Student: The target is the serine/threonine-protein kinase RsbW from Nocardia: MDSARSDLPARTGSTVGIRVAAQPGQLMMLRALTETLALVAGFPIDGAVDIRLAVDEAATALVLDATPATSIDCVVDYDDTHVFVQVSGLCASRNVVERARLGWHVLRTLTTSVTFDRADYDPARGGYPITVRFLWSRIRTGGPNGSEGRRPH

The starting minibinder is: SELEAVRGKLERLFEEAKRLLSPQDYRDLREHVAFMHGNFRIQGLTEVEILKDLAHIVARVVEQAAAEQ

The predicted pose of the binder on its target:
Amino acid sequence: MDSARSDLPARTGSTVGIRVAAQPGQLMMLRALTETLALVAGFPIDGAVDIRLAVDEAATALVLDATPATSIDCVVDYDDTHVFVQVSGLCASRNVVERARLGWHVLRTLTTSVTFDRADYDPARGGYPITVRFLWSRIRTGGPNGSEGRRPH
Amino acid sequence: SELEAVRGKLERLFEEAKRLLSPQDYRDLREHVAFMHGNFRIQGLTEVEILKDLAHIVARVVEQAAAEQ
């Protein structure tokens, strides 16, 4: 008996990803992915907008400092209540986070949590690998009784 | 019109942001919003779509700033 369950993570999770050239005009593909994902996963409109704009903020920051002729990777893991996103690129400097301070602040306001991984310079690829990770939760875990998930308007 | 309504909403959100943020943080927000406007235009969004997205961003910044007061 083949067991499809042994080939899958938890029964509620799904993964989708896309790679685009690190160019401003290509970010519309990430927008299309996140809009489609929100429809498939059934997230409410405000959450879908939050996720889409968070991806846009993260990807824009990476594209602005991207090593020429490289790509941005966006990978989304999601289930009924959570979306976990990784946006990765190769940047010319390690200080993209510091330069994009307001964009990172916006990302924090749109999401439940965000972290950044900055690797050492990769001489073979000619840049610094940078990954932005964020979590969006339908139910905010930091709230005292957060069945609604969001901070007040 | 819808465009005028969204512009008005965004203007009111900037007024709130100006009240809640330091002068430097307010200038930074305005610069970031202007940059994102251009980025959304390159992506092919209409002006109404752009202003709605910008208003959503500013509203979240205002909400966070108000919670920190």

Tutor: All the structures and binding effects here are computed predictions, and none has been measured.

Student: What does a variant with the binder swaps L29A, D53E and E63M do?

Tutor: It scores far below the starting design. On helix 3, E53 keeps the salt bridges D53 makes with the target's R31 and R52. Position 29 only grazes the target and 63 has no steady contact, before or after. Binder Q43 loses its hydrogen bond to target D56, but the contacts leave so large a drop mostly unexplained.

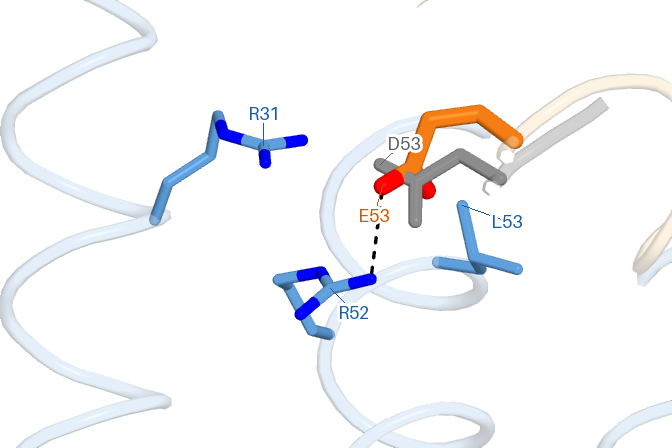
Binder swap D53E beside target R31, R52 and L53, with the old side chain gray, the new one orange and target residues blue. The close-ups each come from a single predicted structure, whose polar contacts are dashed; a bond that most other predictions lack is treated as absent in the text.

Student: What about H32Y, M36K and R60K?

Tutor: These are expected to help, and the variant becomes the best design so far. On helix 2, Y32 keeps histidine's hydrogen bond to target E57, while its larger ring extends the packing from target L102 to E57, G103 and V106. Where M36 only rests against E57, K36 forms salt bridges with both D56 and E57, a good match for this acidic patch. Binder K60 retains arginine's bridge to target D50. The gain belongs to the swaps as a group.

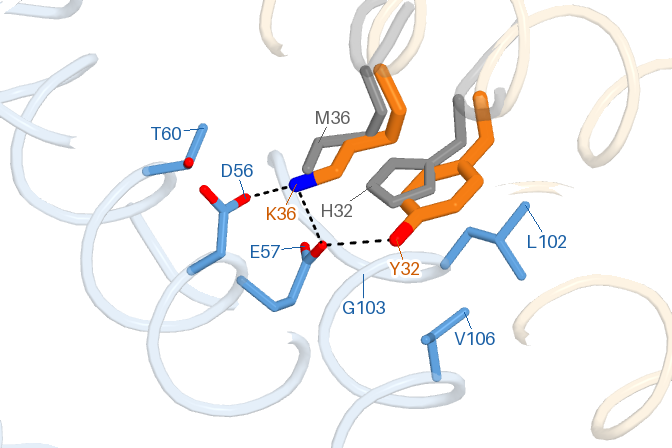
H32Y and M36K with target D56, E57, L102, G103 and V106.

Student: Building on that, how do Q43R, L45K and Q64R fare?

Tutor: They are expected to hurt. R43 trades glutamine's hydrogen bond to target D56 for one to the backbone of R31. In the binder's loop, K45 reaches D56 but puts a positive charge beside R31, where leucine simply packs. R64 bonds to the target backbone around T109. The pose shifts, and binder F35 and N39 lose their hold on target T60, which may outweigh the new bonds.

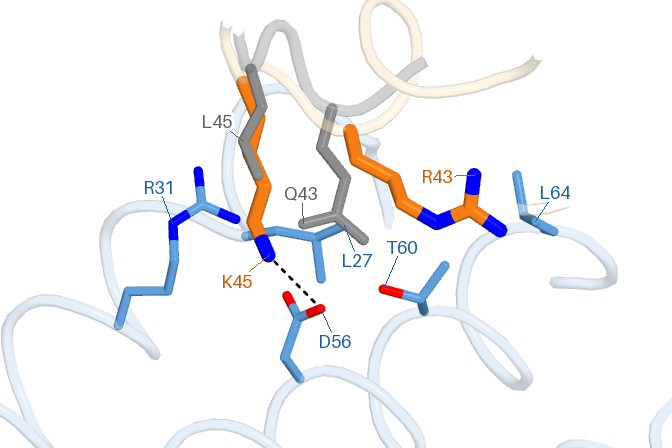
Q43R and L45K near target L27, R31, D56 and T60, with the old binder laid onto the new pose.

Student: And N39E, A65V and A67E?

Tutor: The variant scores about level with the best design so far, which stays in place. E39 gives up asparagine's hydrogen bond to target T60, while E67 gains a salt bridge with target R151. Position 65 has no steady contact either way. The loss and gain may cancel, or neither may matter much.

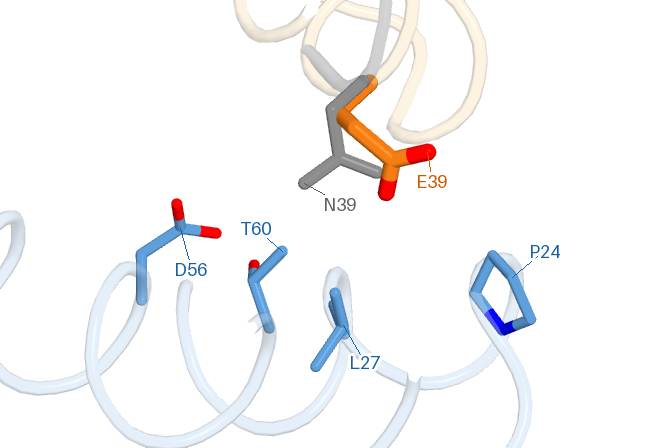
N39E with target P24, L27, D56 and T60.

Student: What happens with N39I, L45I and V62L?

Tutor: This variant is expected to be a stronger binder and takes over as the best design so far. I39 replaces the hydrogen bond to target T60 with packing, plausible because threonine offers a methyl group as well as a hydroxyl. I45 lies against target R31 as leucine does, and position 62 remains without a steady contact. Binder Q43 also gains packing on target M28. Better nonpolar fit may explain the gain, though no swap is tested alone.

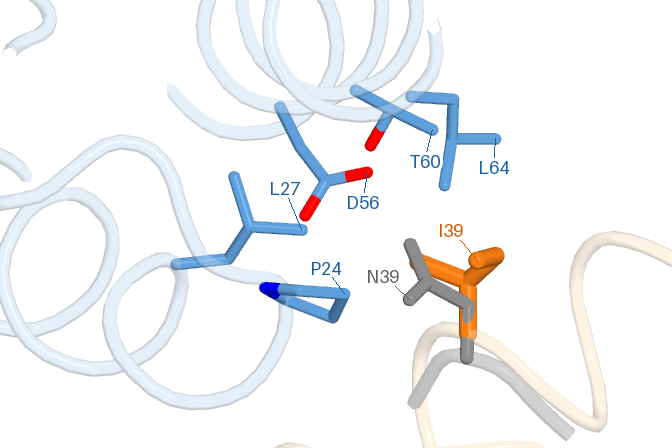
N39I among target P24, L27, T60 and L64.

Student: From there, what do F35M, Q43N and V61A do?

Tutor: They are expected to hurt a great deal. The ring of F35 covers target T60 and L64, whereas methionine reaches only L64, and binder I39 also slips off T60. The shorter N43 bonds to the backbone of target P24 and M28 in place of the D56 side chain. Position 61 barely meets the target with either residue. Thinner packing on T60 and the missing D56 bond are both possible causes.

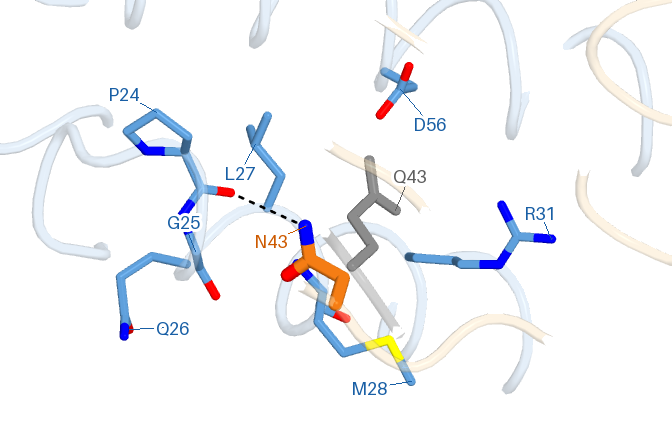
Q43N with target P24, G25, L27, M28 and D56.

Student: How about H56K, K60R and V61F on helix 3?

Tutor: That variant scores below the best design so far. Binder H56 packs on target V49 and L53 and hydrogen-bonds to D50. Lysine keeps the packing and forms salt bridges with target D46 and D50, as does binder R60, while F61 gains packing on target L102. These contacts don't explain the decline, but they show that extra salt bridges need not improve a prediction.

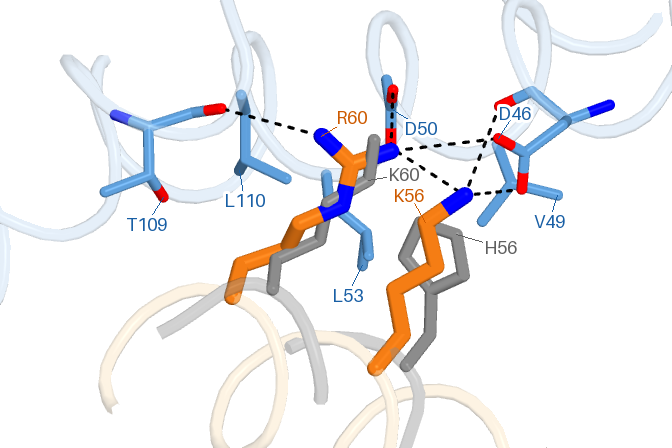
H56K and K60R beside target D46, V49, D50 and L53.

Student: What is predicted for D28N, Q43K and V61A?

Tutor: A much weaker binder. Neutral N28 loses the salt bridge that aspartate makes with target R101. K43 still packs on target L27 and M28 and turns the hydrogen bond with D56 into a salt bridge, but neighboring binder I42 comes off target P24. A61 makes little contact. Losing both the R101 bridge and the P24 packing could account for the fall.

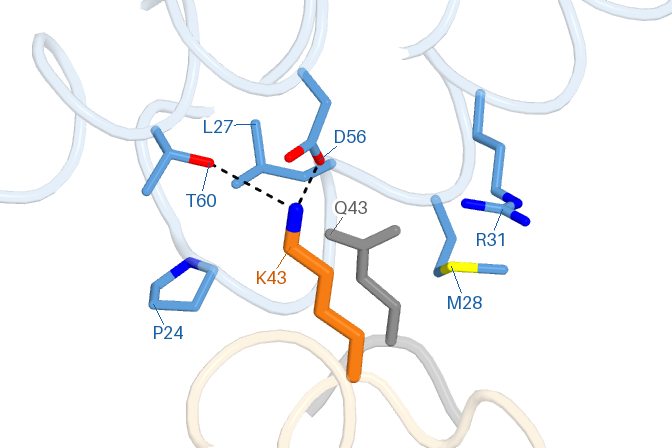
Q43K with target P24, L27, M28 and D56.

Student: Where do K36L, F40Y and V61I land?

Tutor: Far below the best design so far. L36 rests on target E57 but has no charge to pair with it or D56. Y40 loses phenylalanine's packing on target L53, perhaps because the added hydroxyl fits poorly there. Binder I42 and Q43 also lose their links to target P24 and D56, respectively. I61 picks up target L102 and V106, apparently too little to compensate.

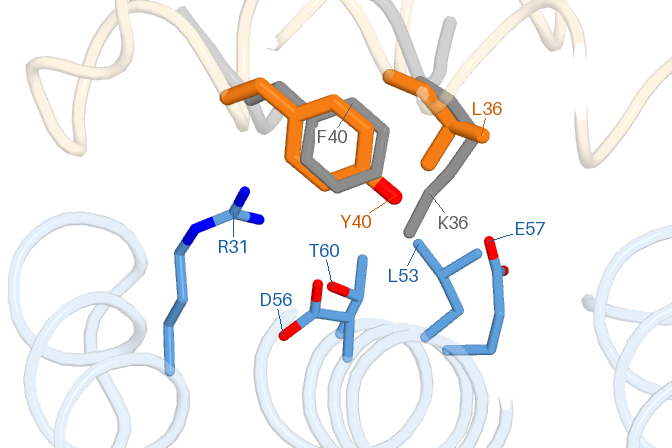
K36L and F40Y near target L53, D56 and E57.

Student: And Y32V, K36D and I45K?

Tutor: A far weaker binder is expected. Of tyrosine's contacts, the small V32 keeps only target L102. D36 replaces lysine's salt bridges with a negative charge next to target E57, and K45 again sets a positive charge against target R31. Lost packing and repulsion between like charges probably add up.

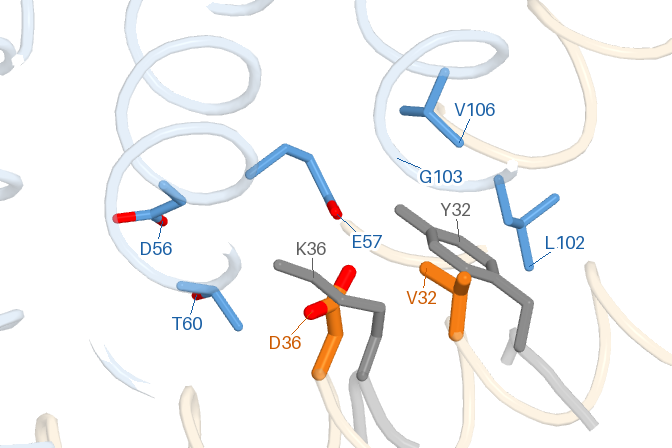
Y32V and K36D with target D56, E57, L102, G103 and V106.

Student: What comes of F40W, Q43E and V61A?

Tutor: The variant scores well below the best design so far. W40 keeps the packing on target L53 and adds a hydrogen bond to D56. E43 loses glutamine's bond to D56, as one might expect between acids, and bonds to the backbone of target M28. Binder I39 and I42 lose their packing, suggesting that this stretch of helix 2 seats less well. A61 again barely touches the target.

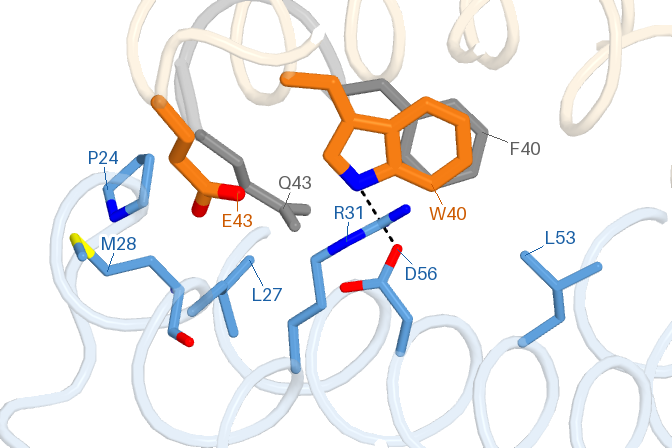
F40W and Q43E beside target L27, M28, L53 and D56.

Student: What about I39M, Q43R and D53N?

Tutor: They are expected to hurt badly. M39 packs on target T60 as isoleucine does. R43 forms a salt bridge with target D56 but loses M28, and binder I42 leaves target P24. Neutral N53 keeps only a hydrogen bond to target R52 where aspartate bridges both R31 and R52, which suggests that this basic patch prefers an acid.

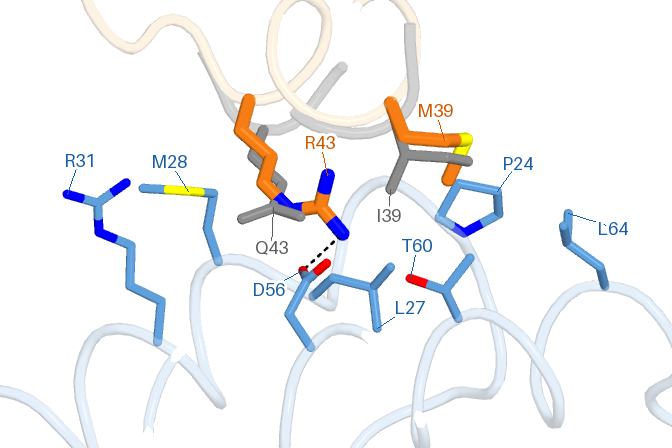
I39M and Q43R with target P24, L27, M28, D56 and T60.

Student: How does a variant with F35Y, K36G and F40Y compare?

Tutor: It is expected to bind much more weakly. Y35 holds target L64 but loses T60, and Y40 again fails to pack on target L53. Glycine at 36 removes the salt bridges to target D56 and E57, and tends to destabilize helices too. Any of these could contribute.

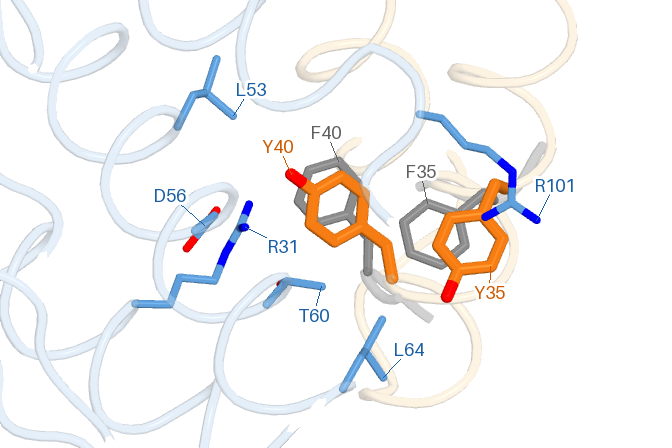
F35Y and F40Y near target L53, D56, T60 and L64.

Student: And I39L, H56N and Q64K?

Tutor: This variant scores below the best design so far. L39 only brushes target T60, which binder F35 also lets go of, so isoleucine's shape may matter. The smaller N56 loses histidine's hydrogen bond to target D50 and most of its packing on V49 and L53. K64 gains packing on target T109, seemingly a poor trade.

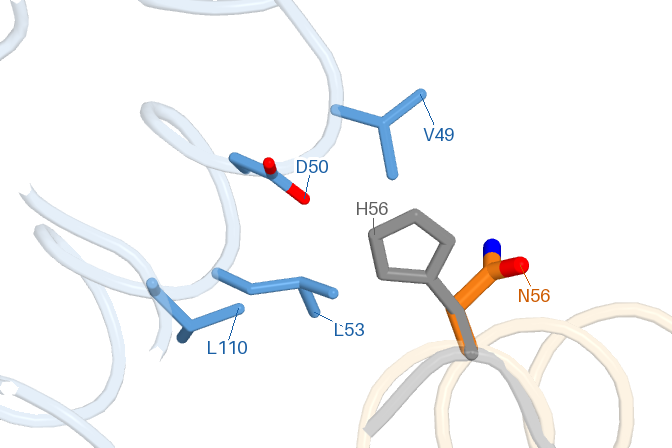
H56N with target V49, D50 and L53.

Student: What do L29R, Y32K and K60E give?

Tutor: A variant that scores far lower, and whose placement on the target is too uncertain to read contacts from. In the earlier pose, position 29 grazes target L102, Y32 covers the patch around it, and binder K60 pairs with target D50. Removing the ring and putting an acid opposite D50 could both be costly, but that is inference.

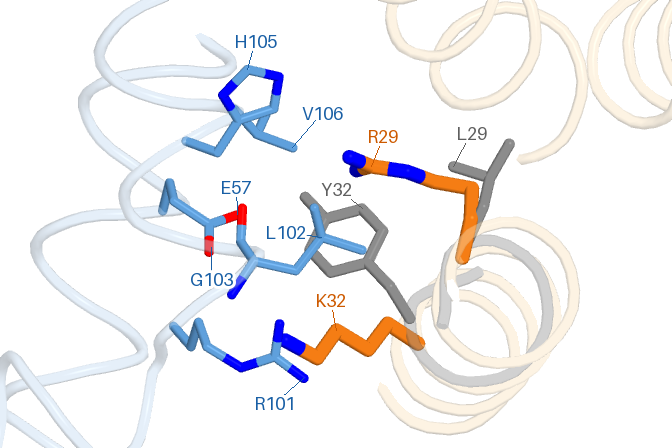
L29R and Y32K near target E57, R101, L102 and V106, with the variant laid onto the earlier design's pose.

Student: What about Y32H, K36M and K60R?

Tutor: Restoring these starting residues is expected to hurt greatly. H32 keeps the hydrogen bond to target E57 but packs only on L102, M36 loses the salt bridges, and binder Q43 loses its bond to target D56. R60 still pairs with target D50. This supports the value of the trio, with the contacts pointing mainly to positions 32 and 36.

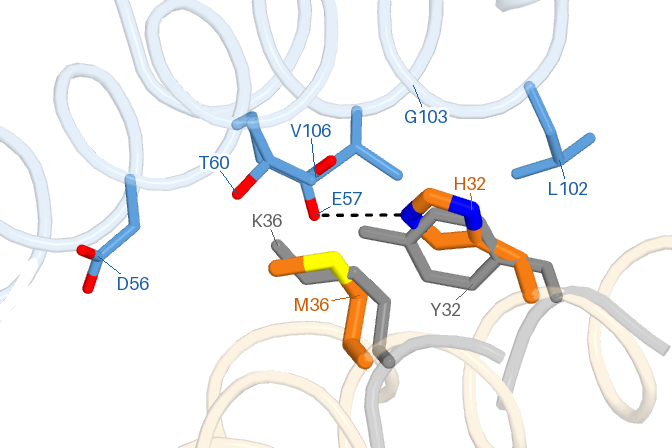
Y32H and K36M with target D56, E57, L102, G103 and V106.

Student: Which design is best overall?

Tutor: The one carrying H32Y, M36K, N39I, L45I, R60K and V62L. It scores far above the start, with a confidently predicted interface, and its sequence is: SELEAVRGKLERLFEEAKRLLSPQDYRDLREYVAFKHGIFRIQGITEVEILKDLAHIVAKVLEQAAAEQ

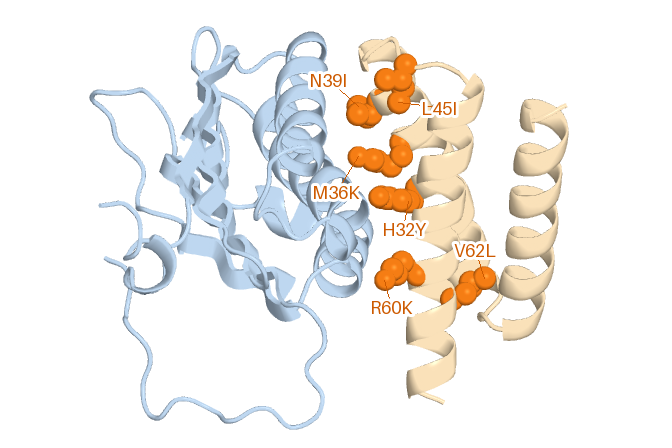
The final complex, with the target pale blue, the binder pale orange and side chains that differ from the start as orange spheres.

Student: So what does this target want from a binder?

Tutor: The predictions favor complementary charges surrounded by close packing. For charge, that means binder K36 against target D56 and E57, binder K60 against target D50, and the binder's acidic D28 and D53 against target R101 and the R31/R52 pair, respectively.

For packing, helix 2 does best with tyrosine at 32 over target L102, G103 and V106, phenylalanine at 35 and isoleucine at 39 on target T60, phenylalanine at 40 on target L53, and isoleucine at 42 on target P24. Glutamine suits 43, where it both packs and bonds to target D56; every variant replacing it scores lower. Loop position 45 favors a nonpolar side chain, while on helix 3, H56 and I57 help cover target L53.

The predictions argue against an acid at 36, lysine at 45, tyrosine at 40, smaller residues at 32, and new salt bridges bought at the cost of packing. Since the swaps always come in groups, each of these preferences remains an inference.